# Shaping a minibinder against a folate-binding domain protein

The starting design is a 71-residue minibinder that sets its strands and a helix against an aminomethyltransferase folate-binding domain-containing protein from Hyphomicrobiales. Every structure and binding outcome described here is computed rather than measured.

Target sequence: MRDFPLFPRAALTSARATRFGASLILQPLPEGHVLQVFSAKGMADIRSSLFEISDGTTHAVRAASPGQWFVVGDRPLSAQEFLTIESRLEGRAVLVDQSHGRVRIGVSGSGAEALLAKGTAVDVEERSFKAGQTAMTLVGHISVHLTRVAPDGFEILVLRSFAEDLWNDLNRMSVEFN

Starting design: GKTTLKDDKGLYAEVKKIKVGDLYLYQVLLFYPDDRENPAAAWRTRKLEHAKFIVKYYMPGIDVDKVDFNL

Predicted structure:
């Protein structure tokens, strides 16, 4: 994967982990890997198979649209590693590598729910949006995939072309937490 | 070689076969009508069949079975 990069620069070249007061951190996450999965028609629950090909982290397998999943991790995959993973799912899913086309942003801290509530219509309170749960939603006007990855932590996936705008929007929304 | 496609909504796709060491992958780039320099999305996959699947999924007006993919 990174042994043949598509883009000469990272999508968020100037972004750094930024703390807003005691309660909120915005963090550009490693580009790592983002695999998009389309399960075959009529296929029963594929989640356990996806976990087996994942890096084994608790929320590596993330539901997206119906019949779609992301498999996400911090470490870049080589071309050979990707091909091996894809072959293990042959006939059960279409697996494509979207690592170059999506950007990962972390939102964490006791203020993370309040921040996201400003930008999305999804009810992100823990009782409504538990760890491991996901949503395809908008933050402001930008389409994202949102996961709660920890009690006070969320991860956003966004198309590369919108990543800098989303990062800037999140920073502007976070100023009140200073 | 590469194959470039445009649908009835003005989306563009570029499909290429790329070589990484001794391995081959298919790469699909999707562009919005107003920006042919910066892909809106990018995929890499093992099989041309999967690249065609991505094109059909995001550009359903393209009949991928009638396209001559010169790759």
């Amino acid at each position: 994967m990174r042994d043949f990069p598509l883009f000469p620069r990272a999508a968020l070249t100037s972004a750094r982990a930024t703390r807003f007061g005691a309660s909120l951190i915005l963090q550009p996450l490693p580009e790592g890997h983002v695999l998009q999965v389309f399960s075959a028609k009529g296929m029963a629950d594929i989640r356990s198979s996806l976990f087996e090909i994942s890096d084994g982290t608790t929320h590596a397998v993330r539901a997206a649209s119906p019949g779609q999943w992301f498999v996400v991790g911090d470490r870049p995959l080589s071309a050979q590693e990707f091909l091996t993973i894809e072959s293990r799912l042959e006939g059960r899913a279409v697996l494509v590598d979207q690592s170059h086309g999506r950007v990962r942003i972390g939102v964490s801290g006791s203020g993370a729910e309040a921040l996201l509530a400003k930008g999305t219509a999804v009810d992100v309170e823990e009782r409504s949006f538990k760890a491991g749960q996901t949503a395809m939603t908008l933050v402001g006007h930008i389409s994202v995939h949102l996961t709660r990855v920890a009690p006070d932590g969320f991860e956003i996936l966004v198309l590369r072309s919108f990543a800098e705008d989303l990062w800037n929007d999140l920073n502007r929304m976070s100023v009140e937490f200073n | 070689g590469k194959t470039t496609l445009k649908d009835d909504k003005g989306l563009y796709a570029e499909v290429k076969k790329i070589k990484v060491g001794d391995l081959y992958l298919y790469q699909v780039l999707l562009f919005y009508p107003d920006d042919r320099e910066n892909p809106a999305a990018a995929w890499r996959t093992r099989k041309l069949e999967h690249a065609k699947f991505i094109v059909k999924y995001y550009m359903p007006g393209i009949d991928v079975d009638k396209v001559d993919f010169n790759l």

The binder's fourth strand runs along the target, with binder R44 pairing backbone to backbone with target D97 and binder W43 resting on target V96 and Q98. The binder's helix covers target F38, V94 and V96, while its second and third strands reach the target helix bearing A79 and L83.

Each variant makes replacements in the working design, the best binder so far.

## 1. L23R

What does L23R, in the binder's third strand, do?

Prediction: Predicted affinity falls sharply. Leucine lies against target A79, Q80 and L83, whereas arginine keeps only L83. Other contacts also disappear, including the hydrogen bond from binder H50 to target E86. A long, charged side chain probably suits this largely nonpolar patch poorly. L23 stays.

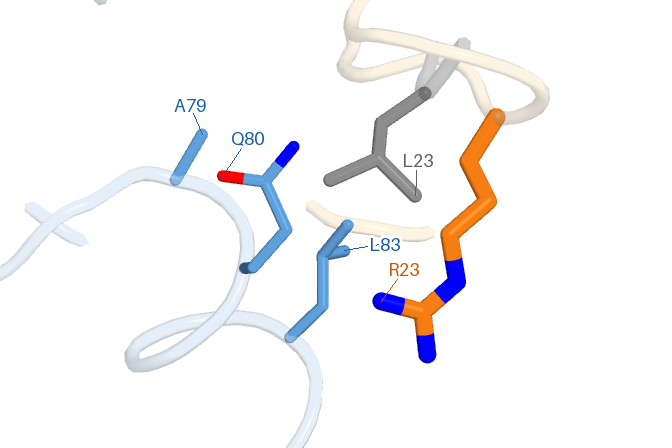
L23R beside target A79, Q80 and L83, with the old side chain gray, the new one orange and target residues blue. In every panel, a dashed line is a polar contact in that particular model; some don't hold up in repeat predictions, and the text doesn't count them.

## 2. V20N

How does V20N, in the second strand, fare?

Prediction: The variant is predicted to bind far worse and is set aside. Valine touches target D3, F4 and A79; asparagine hydrogen-bonds to D3 and still touches the other two. Binder R44 loses contact with target H100. These changes hardly explain so large a drop, though partly burying a polar amide may be costly.

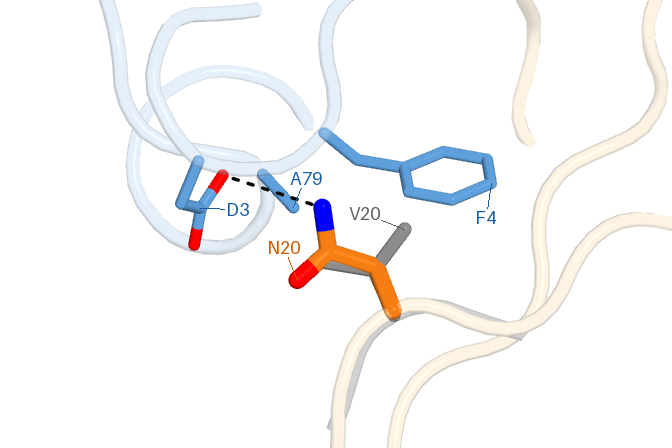
V20N with target D3, F4 and A79.

## 3. L23Y and Y57N

What follows from pairing L23Y in the third strand with Y57N in the helix?

Prediction: The pair underperforms badly in silico, and neither replacement is kept. Tyrosine at 23 meets target A79, Q80 and L83, as leucine does. Asparagine at 57 gives up a hydrogen bond to target Q68 and most of the contact with target F38. Uncovering F38 or adding bulk at 23 could be responsible; this variant cannot separate them.

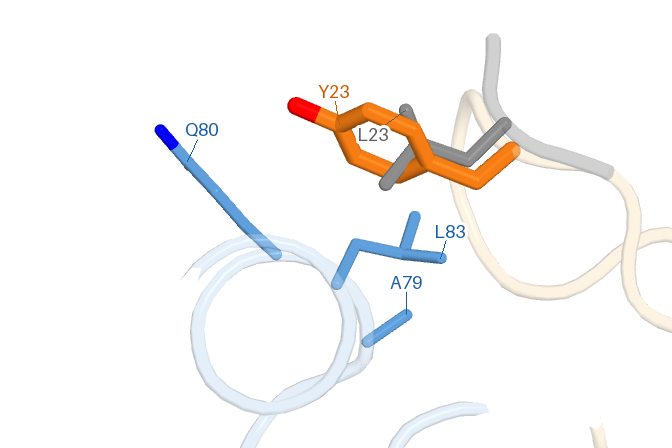
L23Y with target A79, Q80 and L83.

## 4. R44Y

What is the effect of R44Y in the fourth strand?

Prediction: It is expected to hurt severely, so R44 remains. Besides pairing with target D97, arginine hydrogen-bonds to the backbone of target F4 and lies against target H100. The variant cannot be placed reliably on the target, leaving its contacts unknown. A rigid ring may be unable to match arginine's reach and hydrogen bonding.

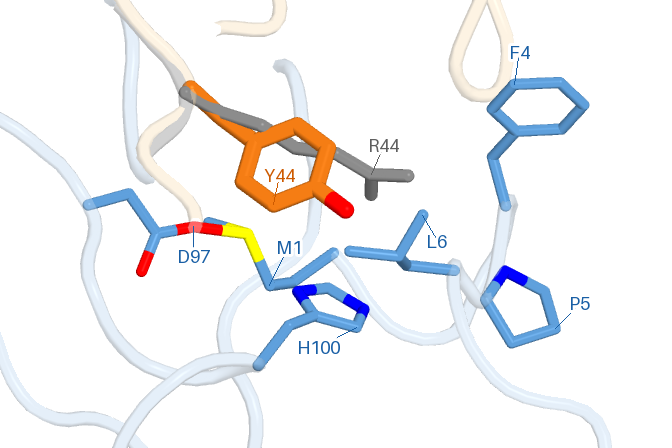
R44Y laid onto the earlier design's pose, with target residues including F4, D97 and H100.

## 5. L23S

How does the binder respond to L23S in its third strand?

Prediction: Predicted affinity decreases greatly, and the starting design stands. Serine only grazes target Q80 and L83 and no longer reaches A79. Together with the arginine and tyrosine variants, this suggests that the site prefers a medium-sized aliphatic side chain.

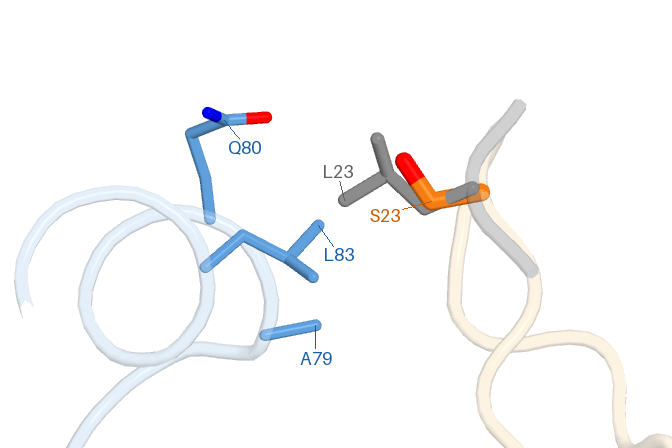
L23S near target A79, Q80 and L83.

## 6. G21E and R36Y

What do the loop replacements G21E and R36Y do together?

Prediction: This variant outperforms the starting design in silico and becomes the working design. Glycine has no lasting target contact, but glutamate settles against target S78 and A79 and hydrogen-bonds to the A79 backbone. Exposed amide groups at the start of a helix often suit a carboxylate. Binder V20 loses target F4, and position 36 makes no stable contact before or after. G21E is the likelier contributor, although it is not tested alone.

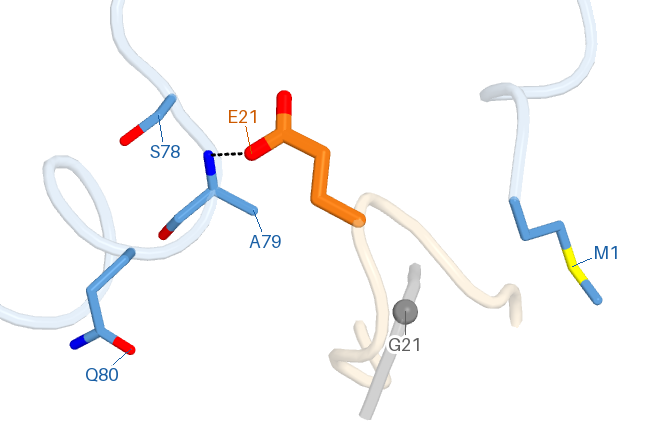
G21E with target M1, S78, A79 and Q80.

## 7. K16T

What comes of K16T in the second strand?

Prediction: Predicted affinity is essentially unchanged. Neither lysine nor threonine engages the target consistently, which probably explains why removing the charge matters little. The working design keeps K16.

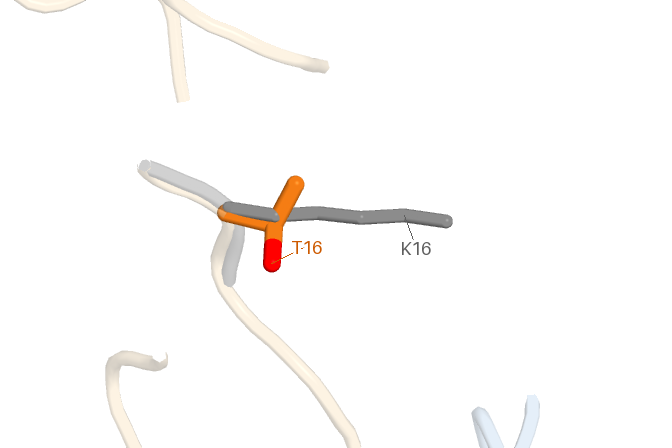
K16T, with no target residue near enough to draw.

## 8. A40W and I54M

How do A40W in the fourth strand and I54M in the helix fare together?

Prediction: The variant is predicted to bind much worse and is dropped. Alanine skims target G101 and L159 through S161, while tryptophan rests on L159. Methionine retains isoleucine's contacts with target F38 and V96. Binder W43, however, loses its hydrogen bond to target Q36 and its contact with Q98. Either replacement might be disturbing the center of the interface.

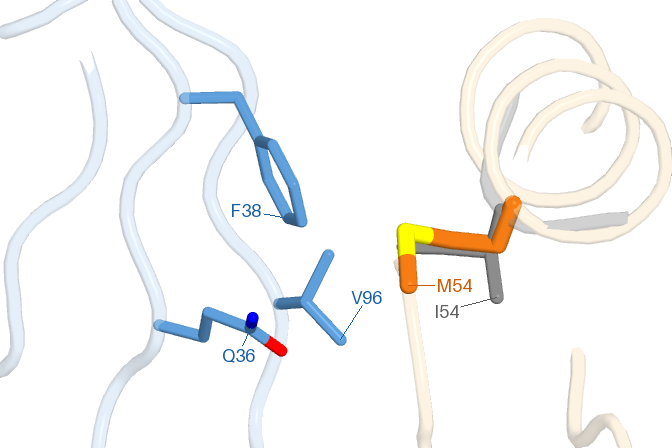
I54M with target Q36, F38 and V96.

## 9. K47M

What does K47M do in the loop before the helix?

Prediction: Predicted affinity falls, so K47 stays. Lysine forms a salt bridge with target E90, whereas neutral methionine only brushes target E86 and E90. Binder T45 and R46 gain hydrogen bonds to target E86, but these apparently do not make up for the missing charge pair.

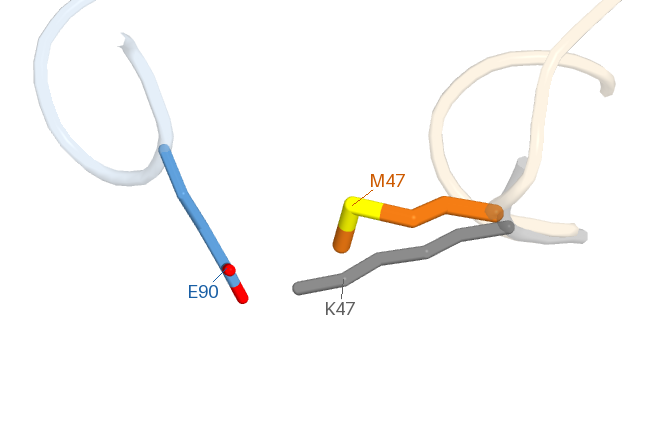
K47M beside target E90.

## 10. L29V and A40H

What happens with L29V in the third strand and A40H in the fourth?

Prediction: The variant roughly matches the working design in silico and is not adopted. The shorter valine nearly loses leucine's contact with target L6. Histidine goes beyond alanine's faint contacts, meeting target L159 and F162 and hydrogen-bonding to S161. Binder E21 loses its bond to target A79. Gains and losses may cancel, or both replacements may matter little.

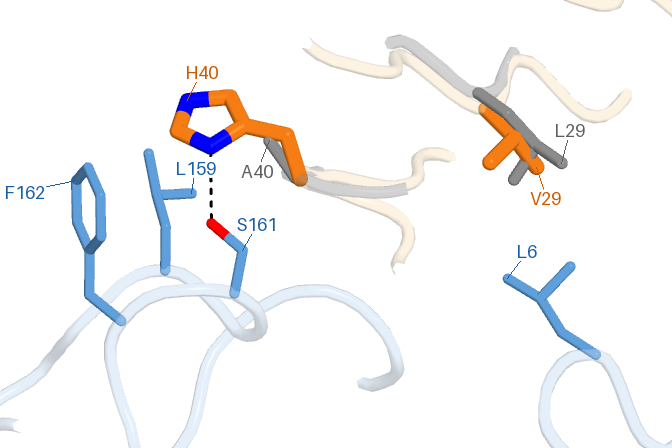
A40H and L29V with target L6, L159, S161 and F162.

## 11. R46T

How does R46T, just after the fourth strand, affect the design?

Prediction: Predicted affinity rises, and R46T is carried forward. Arginine touches target L83 and forms salt bridges with target E86 and E90. Threonine gives up those bridges but nestles against F82, L83 and E86, hydrogen-bonding to E86 through both side chain and backbone. Binder T45 also bonds to target E86, although binder L25 loses target F82 and L83. A compact residue seems to seat this loop better on the target helix.

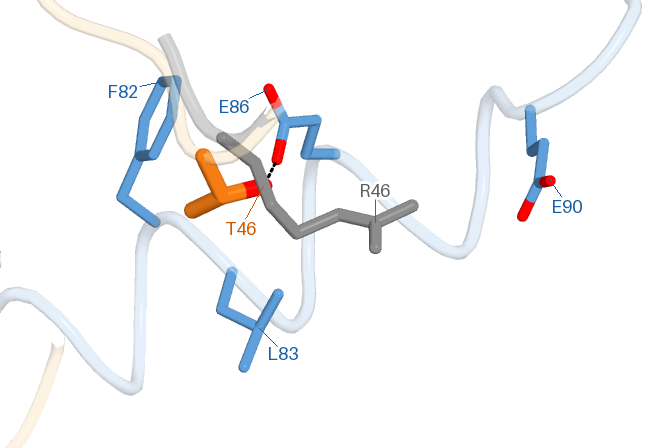
R46T with target F82, L83, E86 and E90.

## 12. V20A

What results from V20A in the second strand?

Prediction: It is expected to make little difference, and V20 is retained. In the working design, valine touches target M1 and A79. Alanine touches target F4 instead, and binder E21 loses its bond to target A79. Asparagine's earlier penalty may therefore reflect its polarity more than the absence of valine, though the surrounding design has since changed.

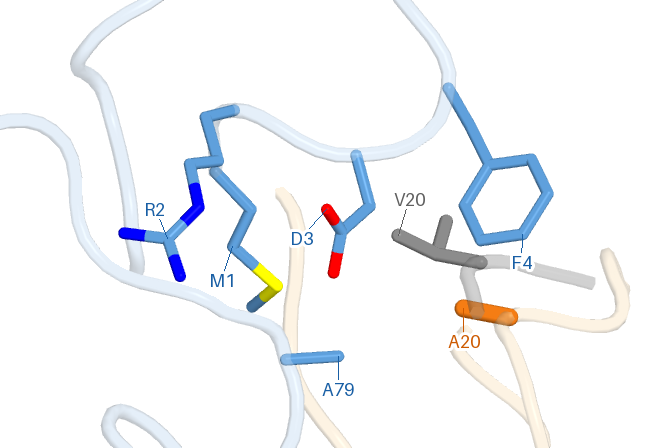
V20A with target M1, R2, D3, F4 and A79.

## 13. A42R and F53Y

What is the joint effect of A42R in the fourth strand and F53Y in the helix?

Prediction: The pair underperforms in silico, and neither is kept. Arginine trades alanine's contact with target L6 for contacts with F7 and H100 and a hydrogen bond to the S99 backbone. Tyrosine covers target F38 and V94, as phenylalanine does. The contacts do not explain the decline; burying a charge or a hydroxyl is a possible cost.

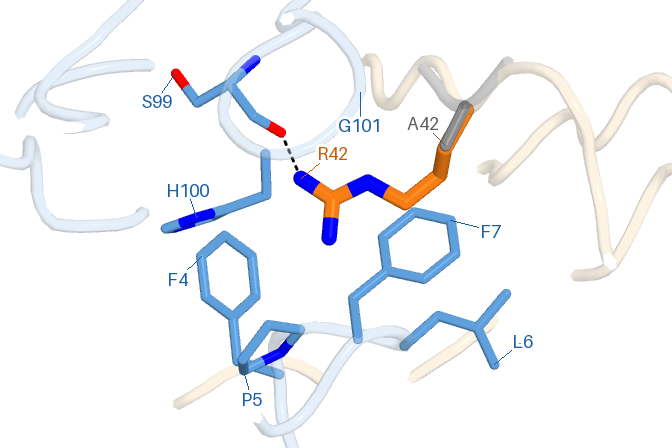
A42R with target residues including L6, F7, S99 and H100.

## 14. A41T

How does A41T, in the fourth strand, turn out?

Prediction: The variant is predicted to bind better and becomes the working design. Alanine scarcely reaches target Q98 and L159. Threonine hydrogen-bonds to target Q98 and the G101 backbone while fitting against G101 and L159. Next door, binder A40 gains backbone hydrogen bonds with target R160 and S161. Threonine's hydroxyl and methyl groups plausibly suit this mixed surface, and its preference for strands may help align the backbone.

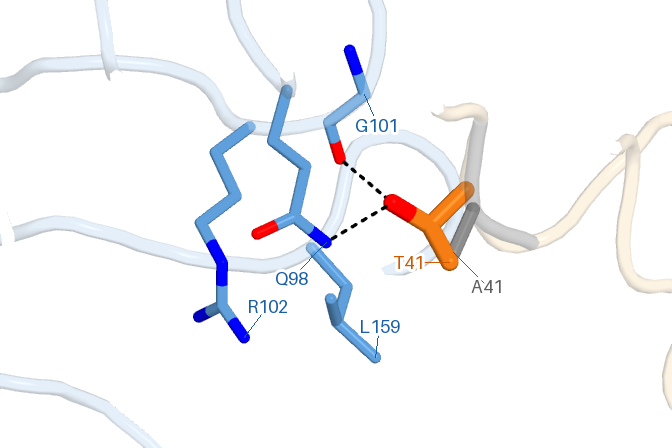
A41T with target Q98, G101, R102 and L159.

## 15. E49K

What does the charge reversal E49K do in the helix?

Prediction: Predicted affinity holds about level, and E49 stays. Neither side chain keeps a contact with the target. Nearby, binder K47 gains a salt bridge with target E86, while binder T45 and the T46 backbone lose their hydrogen bonds to it, with no evident net benefit.

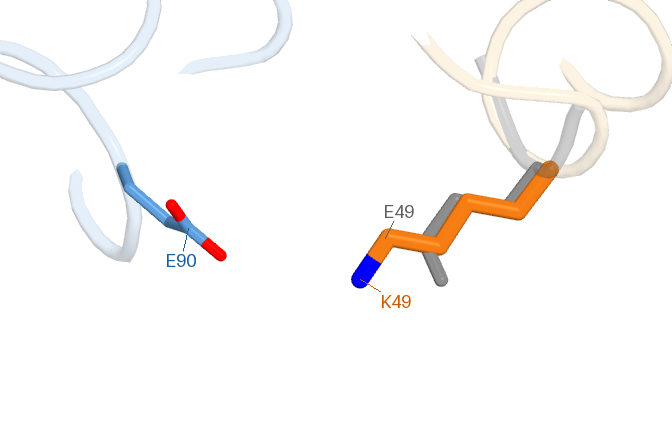
E49K with target E90.

## 16. Y57L

How does Y57L, in the helix, fare?

Prediction: It is predicted to bind about as well as the working design, which keeps Y57. Leucine preserves the contact with target F38 but loses the hydrogen bond to target Q68, and contacts around target E86 rearrange. The Q68 bond thus appears dispensable. Covering F38, which the earlier asparagine hardly does, may matter more.

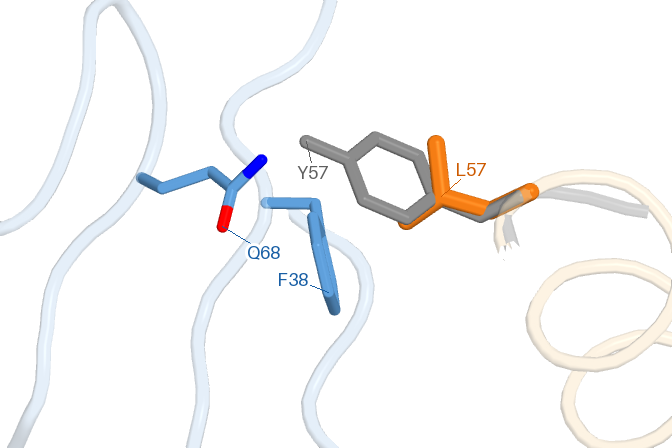
Y57L with target F38 and Q68.

## The final design

The best design overall carries G21E, R36Y, A41T and R46T. It far outperforms the starting design in silico, and its interface is predicted with confidence.

Final sequence: GKTTLKDDKGLYAEVKKIKVEDLYLYQVLLFYPDDYENPATAWRTTKLEHAKFIVKYYMPGIDVDKVDFNL

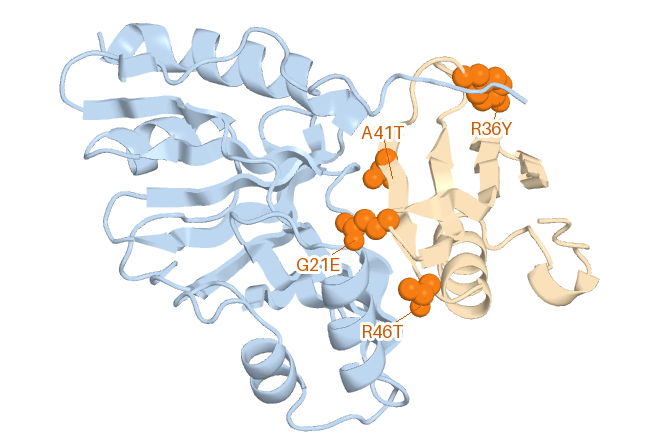
The whole final complex, with the target pale blue, the binder pale orange and side chains that differ from the start as orange spheres.

## What this target wants from a binder

The predictions favor a fourth strand held by backbone hydrogen bonds, from binder R44 to target D97 and from binder A40 to target R160 and S161. They prefer threonine to alanine at 41 and arginine to tyrosine at 44. Binder W43, F53, I54 and Y57 cover the nonpolar target surface of F38, V94 and V96. Of these four, only position 57 is varied alone, and leucine serves about equally well there.

Along the target helix, the predictions favor leucine at binder position 23, a small nonpolar residue at 20, threonine at 46 and lysine at 47, facing target E90. Glutamate at binder position 21 also looks useful, though it arrives together with R36Y.

They argue against arginine or serine at 23, asparagine at 20, tyrosine at 44 and methionine at 47. They also disfavor the pairs L23Y with Y57N, A40W with I54M, and A42R with F53Y. Added bulk or an extra hydrogen bond does not reliably raise predicted affinity; the clearest individual gains come from compact side chains that combine close packing with hydrogen bonding.